A methionine on a loop of the target, a YceI-like lipid/polyisoprenoid-binding protein from Thermus, offered a flexible, oily side chain for a binder to gather around. A second loop with a proline and a leucine, and a helix bearing arginines and a histidine, also lay in the site. The binder was a helical protein of 81 residues. Every complex described here was modelled, so the binding outcomes are predictions and not measurements.

Target sequence: MLRGIALLFLLGWAAAATYQVSGETLYEARAPLGAFRGVNPTLEGQVVFELTKGFLQGRVCLDLSAWDSKEPLRDRHTREMFQVDRYPRACLDLEGFDPSRGLVLGTLSLHGVERKVSVPVRYTLEEGGRLLRFEGELEVLLSDYGLKAPSFMGMRVQDRVVVRVKGQGVAR

Starting binder sequence: GLEPLSEAGIDEALDEMAALTAEQLRDPFLEGVQAYAPTEGGKAIARELLRLLLEERRRNGGRFDRAASRRIITDHMRRHA

Predicted complex (target, then binder):
Amino acid sequence: MLRGIALLFLLGWAAAATYQVSGETLYEARAPLGAFRGVNPTLEGQVVFELTKGFLQGRVCLDLSAWDSKEPLRDRHTREMFQVDRYPRACLDLEGFDPSRGLVLGTLSLHGVERKVSVPVRYTLEEGGRLLRFEGELEVLLSDYGLKAPSFMGMRVQDRVVVRVKGQGVAR
Amino acid sequence: GLEPLSEAGIDEALDEMAALTAEQLRDPFLEGVQAYAPTEGGKAIARELLRLLLEERRRNGGRFDRAASRRIITDHMRRHA
């Protein structure tokens, strides 16, 4: 019993670290006449991550006005759809990590709507845990957030949008 | 590759066209092509579709014919699937 307690205490010394996170997000969307992508380099936030227990808490946000799809008219429609004047950011509140399935668990706030999400994420810890690198993928149904996909003459963007994230965190 | 439009998408397009004259249709259609046809091939397909729809309107005295327009859309997109 006491030896089991000591072992658990030693495992607890793999202490959680606080990371300042930054990254880039890419969306991939499809309309009847082809697929297109937008990039947003504004992902930022702070996370507390402890490897041995799968502890993950924090918050990361994205400036929705910063999407660049290489077509200014499309980017204006994106800003209008999100109503960025009223809802300027999308944020993910990090609530846990399932290490056996590689899933980040959290709540995505987008367009004033909150939804629980599970996000597949791969990560590495480097420099003794000082540097965190990560990649994640999330499918978003625009209708889940009260958004109507842009449509023009029946050429509606698909409701399902694939979002990919790549970034890093530096321990404080 | 192009994907077939859904029945709901075709109905939505037909509703929008029914609300516009031939002269009113061109500019908003071309705006949608610029925004949502990301390849030059897709743009060409969409511009030809517009020409076919406007030709049918012209042959029909400027009036919108929903069944004819639906047939034009479905046949054109099928040819390019």

That methionine was the target's M153, and the binder's E16, M17, L25 and F29 started out around it. Binder Y36 lay against target F36, R74, H77, P150 and V157. Each variant added swaps to the working design, the best binder up to that point, and was compared with it.

Taken on its own, A37Q appeared to disfavor predicted binding severely. The binder's alanine, in a loop just after helix 2, had rested against target L33. With glutamine, the complex could not be modelled with confidence, so no new contacts could be read. The longer, polar side chain may not have fitted, and the alanine stayed.

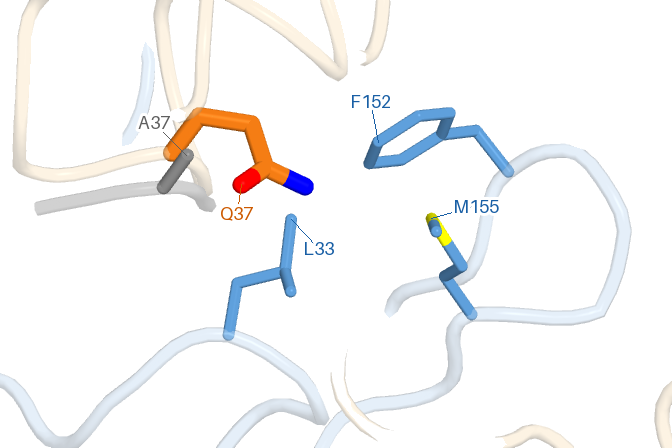
A37Q near target L33, F152 and M155, with the old side chain gray, the new one orange and the target's residues blue. The close-ups each come from a single predicted structure, whose polar contacts are dashed; the description keeps to bonds found in a majority of the models.

The predicted effect of L2N, E3F and A37E together was weaker binding. In the binder's opening loop, N2 lost the leucine's contact with target L33, while F3 lay across target A31, P32 and L33 but lacked the backbone hydrogen bond to P32. Binder E37 kept touching L33, placing a charge beside an oily group. Any of these could have cost something, and none was kept.

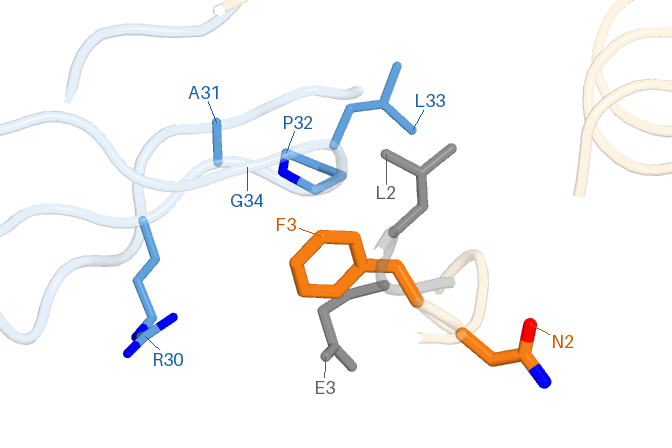
E3F and L2N beside the target stretch from R30 to G34.

For M77W, the predicted direction of binding was upward. The methionine in binder helix 4 had only grazed target L33, whereas tryptophan reached P32, L33 and M155. Its broad ring probably covered nonpolar surface on both target loops at once. W77 entered the working design.

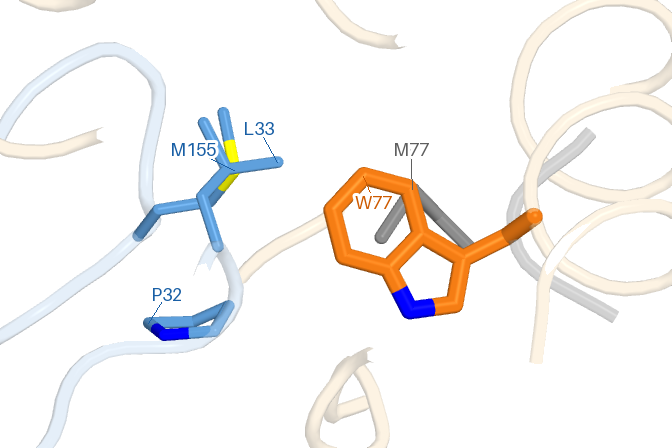
M77W with target P32, L33 and M155.

By itself, P28M appeared to favor binding in the model. The proline in binder helix 2 had made no lasting contact, but methionine reached target M153. Added nonpolar contact plausibly outweighed binder E3 slipping off target P32, and restoring a backbone NH may have suited the helix. M28 was carried forward.

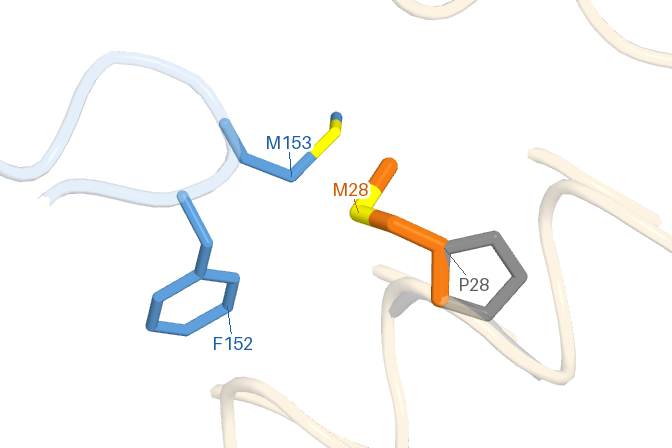
P28M with target F152 and M153.

The expected effect of L2F, M17F and G42A was that binding got weaker. Binder F2 met target L33 and F17 met M153, just as their predecessors had, while A42 in helix 3 still scarcely reached L33. Binder P38 gained contact with L33, so the contacts did not explain the decline. The set was dropped.

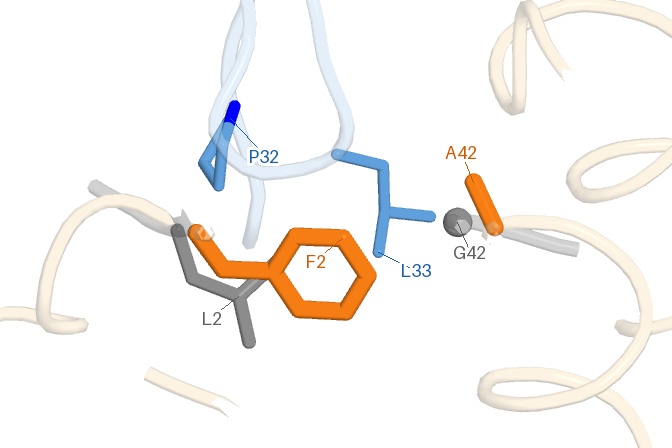
L2F and G42A near target P32 and L33.

With G9A, G32F and H80N, predicted binding moved upward. In binder helix 2, phenylalanine replaced a glycine that hardly reached target F152, and it lay against S151, F152 and M155. Binder A9 settled against target G154, while position 80 remained out of contact. Nearby, binder L20 gained F152 and M28 shifted there from M153, although L5 and E12 each lost a contact. A new nonpolar cluster around F152 was a plausible cause, but no swap was tested separately. All three joined the working design.

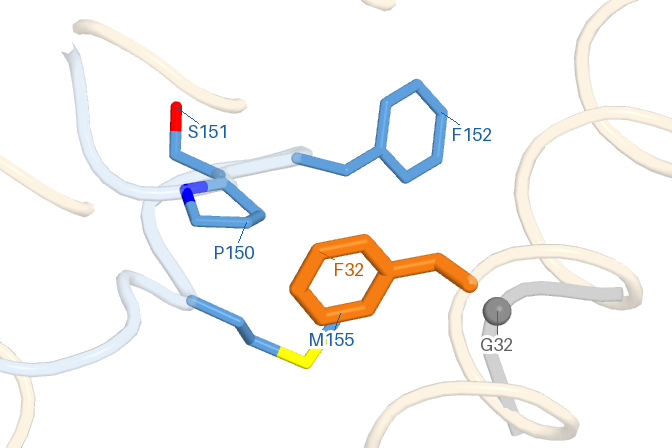
G32F with target P150, S151, F152 and M155.

Taken alone, A13H appeared strongly unfavorable to computed binding. The alanine in binder helix 1 had touched target M153, and histidine kept that contact while adding a hydrogen bond to its backbone. The contacts therefore gave no explanation, though crowding or burial of a polar ring might. An extra hydrogen bond did not guarantee a gain, and A13 stayed.

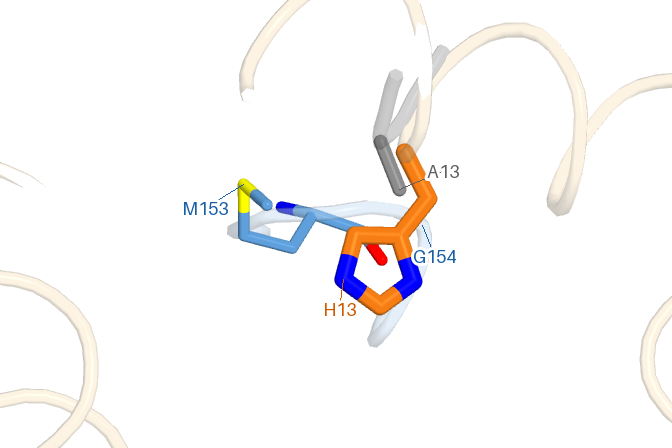
A13H with target M153 and G154.

The computed result of L2V, F29V and Y36H was much weaker binding. Binder V2 only brushed target L33, and V29 kept F152 but lost M153 and M155. Binder H36 preserved the hydrogen bond to target H77 and contact with P150, yet no longer lay against F36, R74 or V157. Shrinking three side chains probably left gaps that a few new contacts elsewhere could not fill. The variant was discarded.

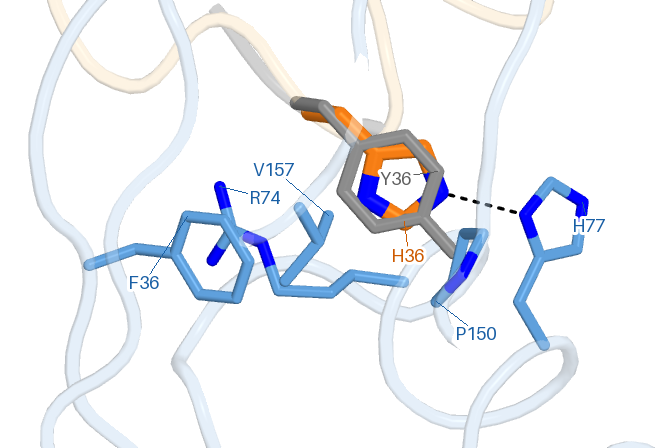
Y36H among target F36, R74, H77, P150 and V157.

For Q34E, P38S and G42I, predicted binding moved neither up nor down. Binder S38, in the loop after helix 2, formed two hydrogen bonds to the backbone of target L33, which proline had not, and I42 reached the L33 side chain. However, binder E34 traded glutamine's hydrogen bond to target E71 for a close pairing of negative charges, even as binder K43 gained a salt bridge to E71. Gains and losses may have cancelled, and the working design stood.

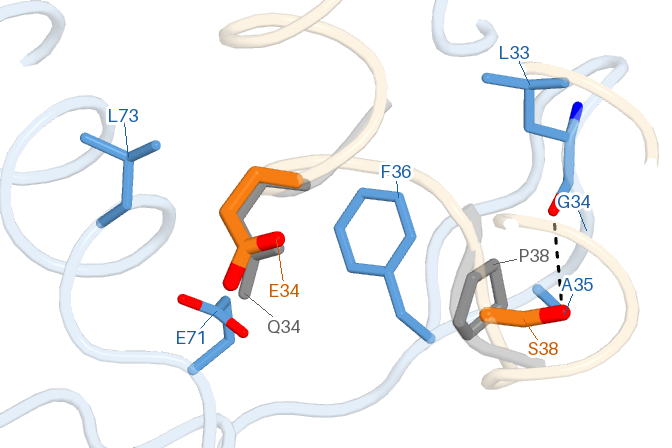
P38S and Q34E with target L33, G34, A35, F36, E71 and L73.

Taken as a set, F32Y, P38S and A67D appeared binding-neutral in the model. Binder Y32 kept the phenylalanine's partners, adding target L33 and a hydrogen bond to the M155 backbone. Binder S38 again bonded to the target backbone, position 67 stayed out of contact, and Q34 lay less closely against target E71. The new bonds may only have replaced bonds to water. Nothing was adopted.

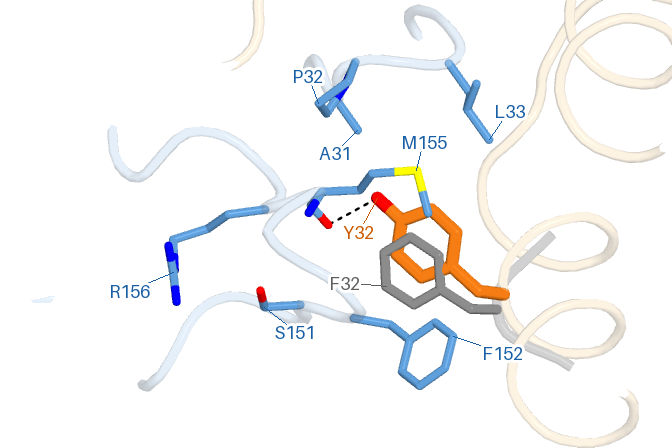
F32Y with target L33, S151, F152 and M155.

The predicted effect of V33F, Q34Y and P38L was far weaker binding. Binder F33 gained contact with target L33 and M155, but Y34 lost the hydrogen bond to E71 and nearly all contact with L73. Binder L38 shifted from target G34 toward F36. Three bulkier residues so close together may have disturbed the seating of helix 2, and they were rejected.

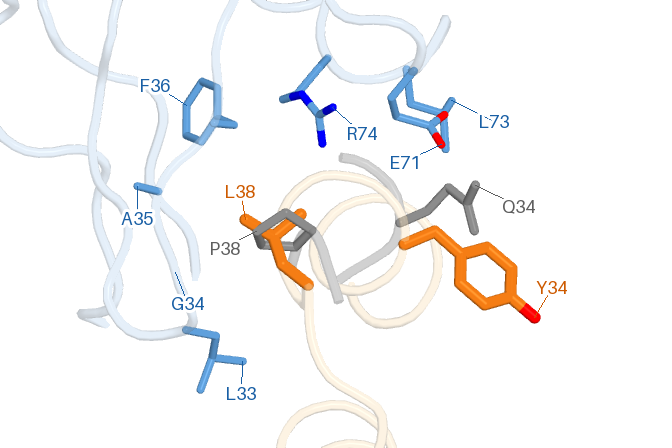
P38L and Q34Y near target G34, A35, F36, E71 and L73.

For E3M, computed binding showed no clear direction. Methionine added contact with target A31 and kept both the contact and the backbone hydrogen bond with P32. Because that bond used main-chain atoms, either side chain could support it. The binder kept E3.

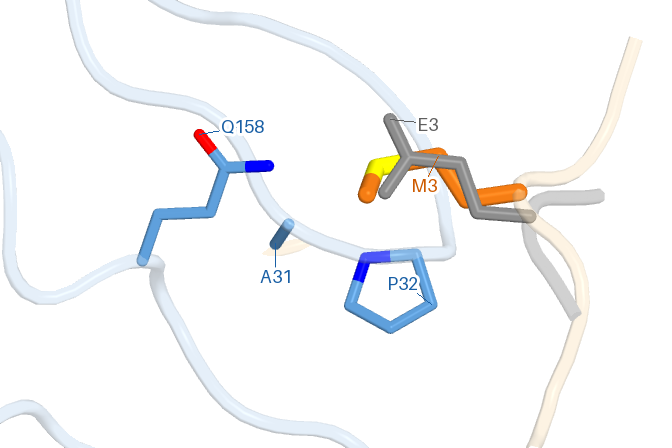
E3M with target A31 and P32.

On its own, A37W appeared to disfavor modelled binding heavily. Tryptophan touched target M155 as well as L33, while binder P38 gained L33 and A46 lost it. Since glutamine had also fared badly here, the simplest inference was that this position had little room for anything beyond alanine, which was retained.

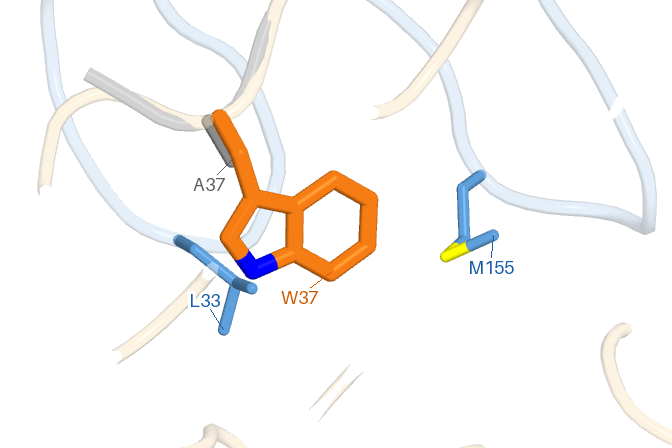
A37W with target L33 and M155.

The modelled effect of L2N, E16D and E31D was neither stronger nor weaker binding. Binder N2 largely let go of target L33, but the shorter acids preserved their hydrogen bonds, D16 to the backbone of target M153 and D31 to target H77. D31 gave up close contact with L73 and H77, binder Y36 lost its bond to H77, and binder W77 moved from M155 to L33. The interface seemed to absorb these shifts, and the working design was unchanged.

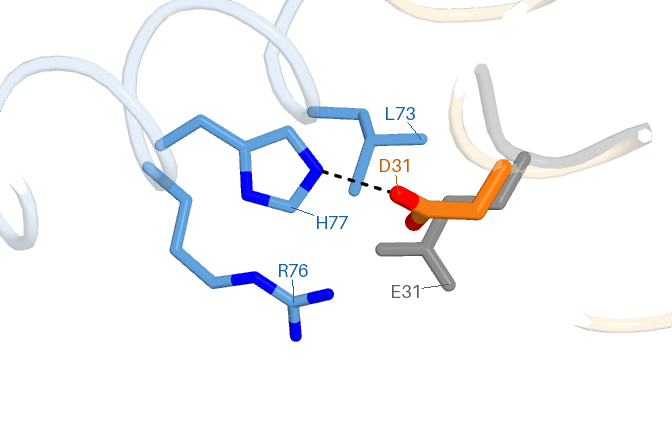
E31D with target L73, R76 and H77.

With P38S, G42I and R63E, the predicted direction was upward. Serine has a backbone NH and a hydroxyl that proline lacks, and binder S38 made two hydrogen bonds to the backbone of target L33. Binder I42 and F32 gained contact with L33 as A46 lost it, and E3 formed a salt bridge with target R30. Position 63 made no steady contact. The earlier neutral result with P38S and G42I suggested that Q34E had offset their benefit, although R63E could have contributed indirectly. All three were carried forward.

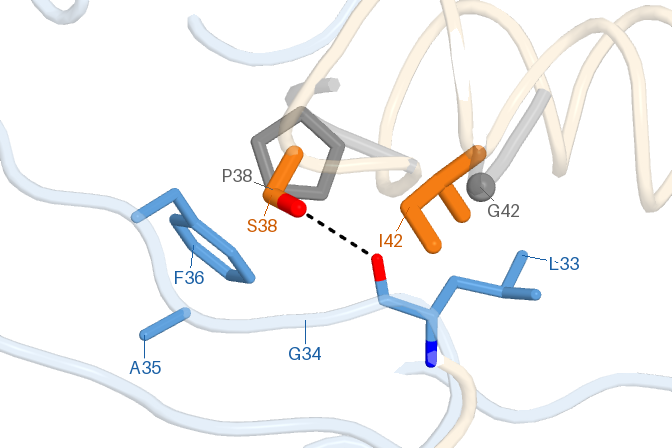
P38S and G42I beside target L33, G34, A35 and F36.

Considered alone, E12Y appeared to disfavor predicted binding. The glutamate in binder helix 1 had formed a salt bridge with target R156, whereas tyrosine merely skimmed G154. Binder F32 also lost target P150. An uncharged ring probably could not replace the charge pair, so E12 stayed.

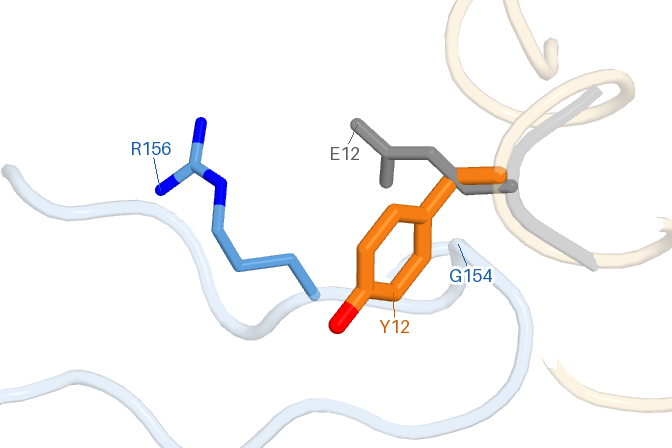
E12Y with target G154 and R156.

The predicted effect of L20I was weaker binding. The leucine, in a binder loop, had lain against target F152. Isoleucine lost that contact, as did binder L25. The two side chains are equal in size, so branching closer to the backbone probably spoiled the fit. L20 was retained.

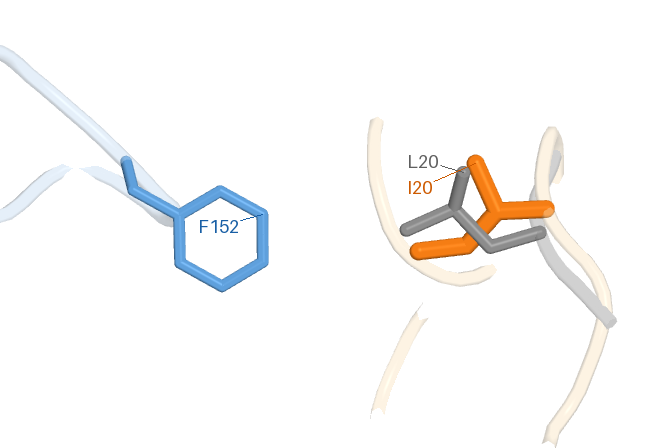
L20I with target F152.

For L2R, E12Q and M28Q, predicted binding went downward. Binder Q12 touched target G154 but lacked the salt bridge to R156, echoing E12Y, and Q28 set a polar amide against target F152. With R2, the binder's opening loop loosened: E3 lost its links to target R30 and P32, and L5 left P32. The blame could not be divided, and none of the swaps was kept.

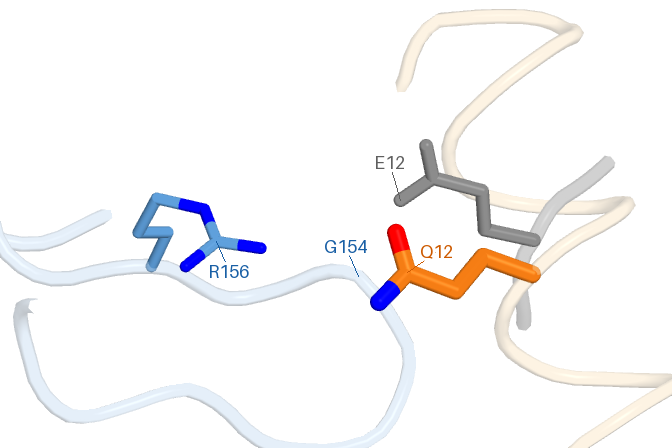
E12Q with target G154 and R156.

The best design overall carried G9A, P28M, G32F, P38S, G42I, R63E, M77W and H80N. It had a confidently modelled interface and was predicted to bind far better than the starting binder.

Final binder sequence: GLEPLSEAAIDEALDEMAALTAEQLRDMFLEFVQAYASTEGIKAIARELLRLLLEERRRNGGEFDRAASRRIITDHWRRNA

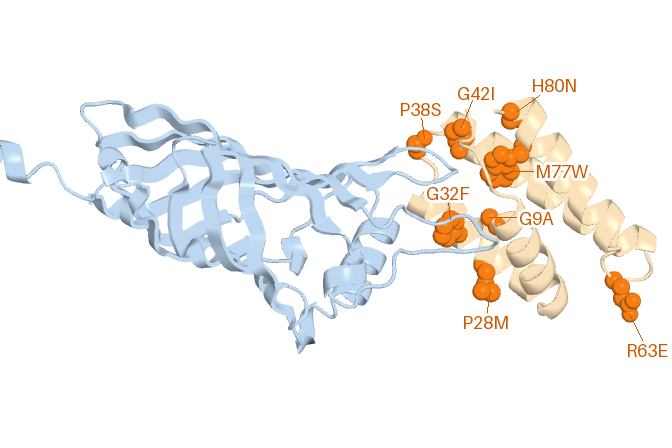
The whole final complex, with the target pale blue, the binder pale orange and the side chains that differ from the start as orange spheres.

The predictions favored a binder that wrapped the target's F152, M153 and M155 in well-fitted nonpolar side chains. Single swaps supported leucine at binder position 20, methionine at 28 and tryptophan at 77. Combined swaps pointed to aromatic rings at 29 and 32, and to tyrosine at 36 against target F36, R74, H77, P150 and V157. Around target L33, the models favored binder S38 bonding to the backbone and I42 covering the side chain, though neither was tested alone.

Among polar contacts, the predictions favored an acid at binder position 12 facing target R156 and, less certainly, glutamine at 34 facing target E71. The binder's acids at 16 and 31 tolerated shortening when changed together. The changes to avoid were enlarging binder A13 or A37, removing the charge at 12, altering the branching at 20 and, probably, shrinking the rings at 29 and 36.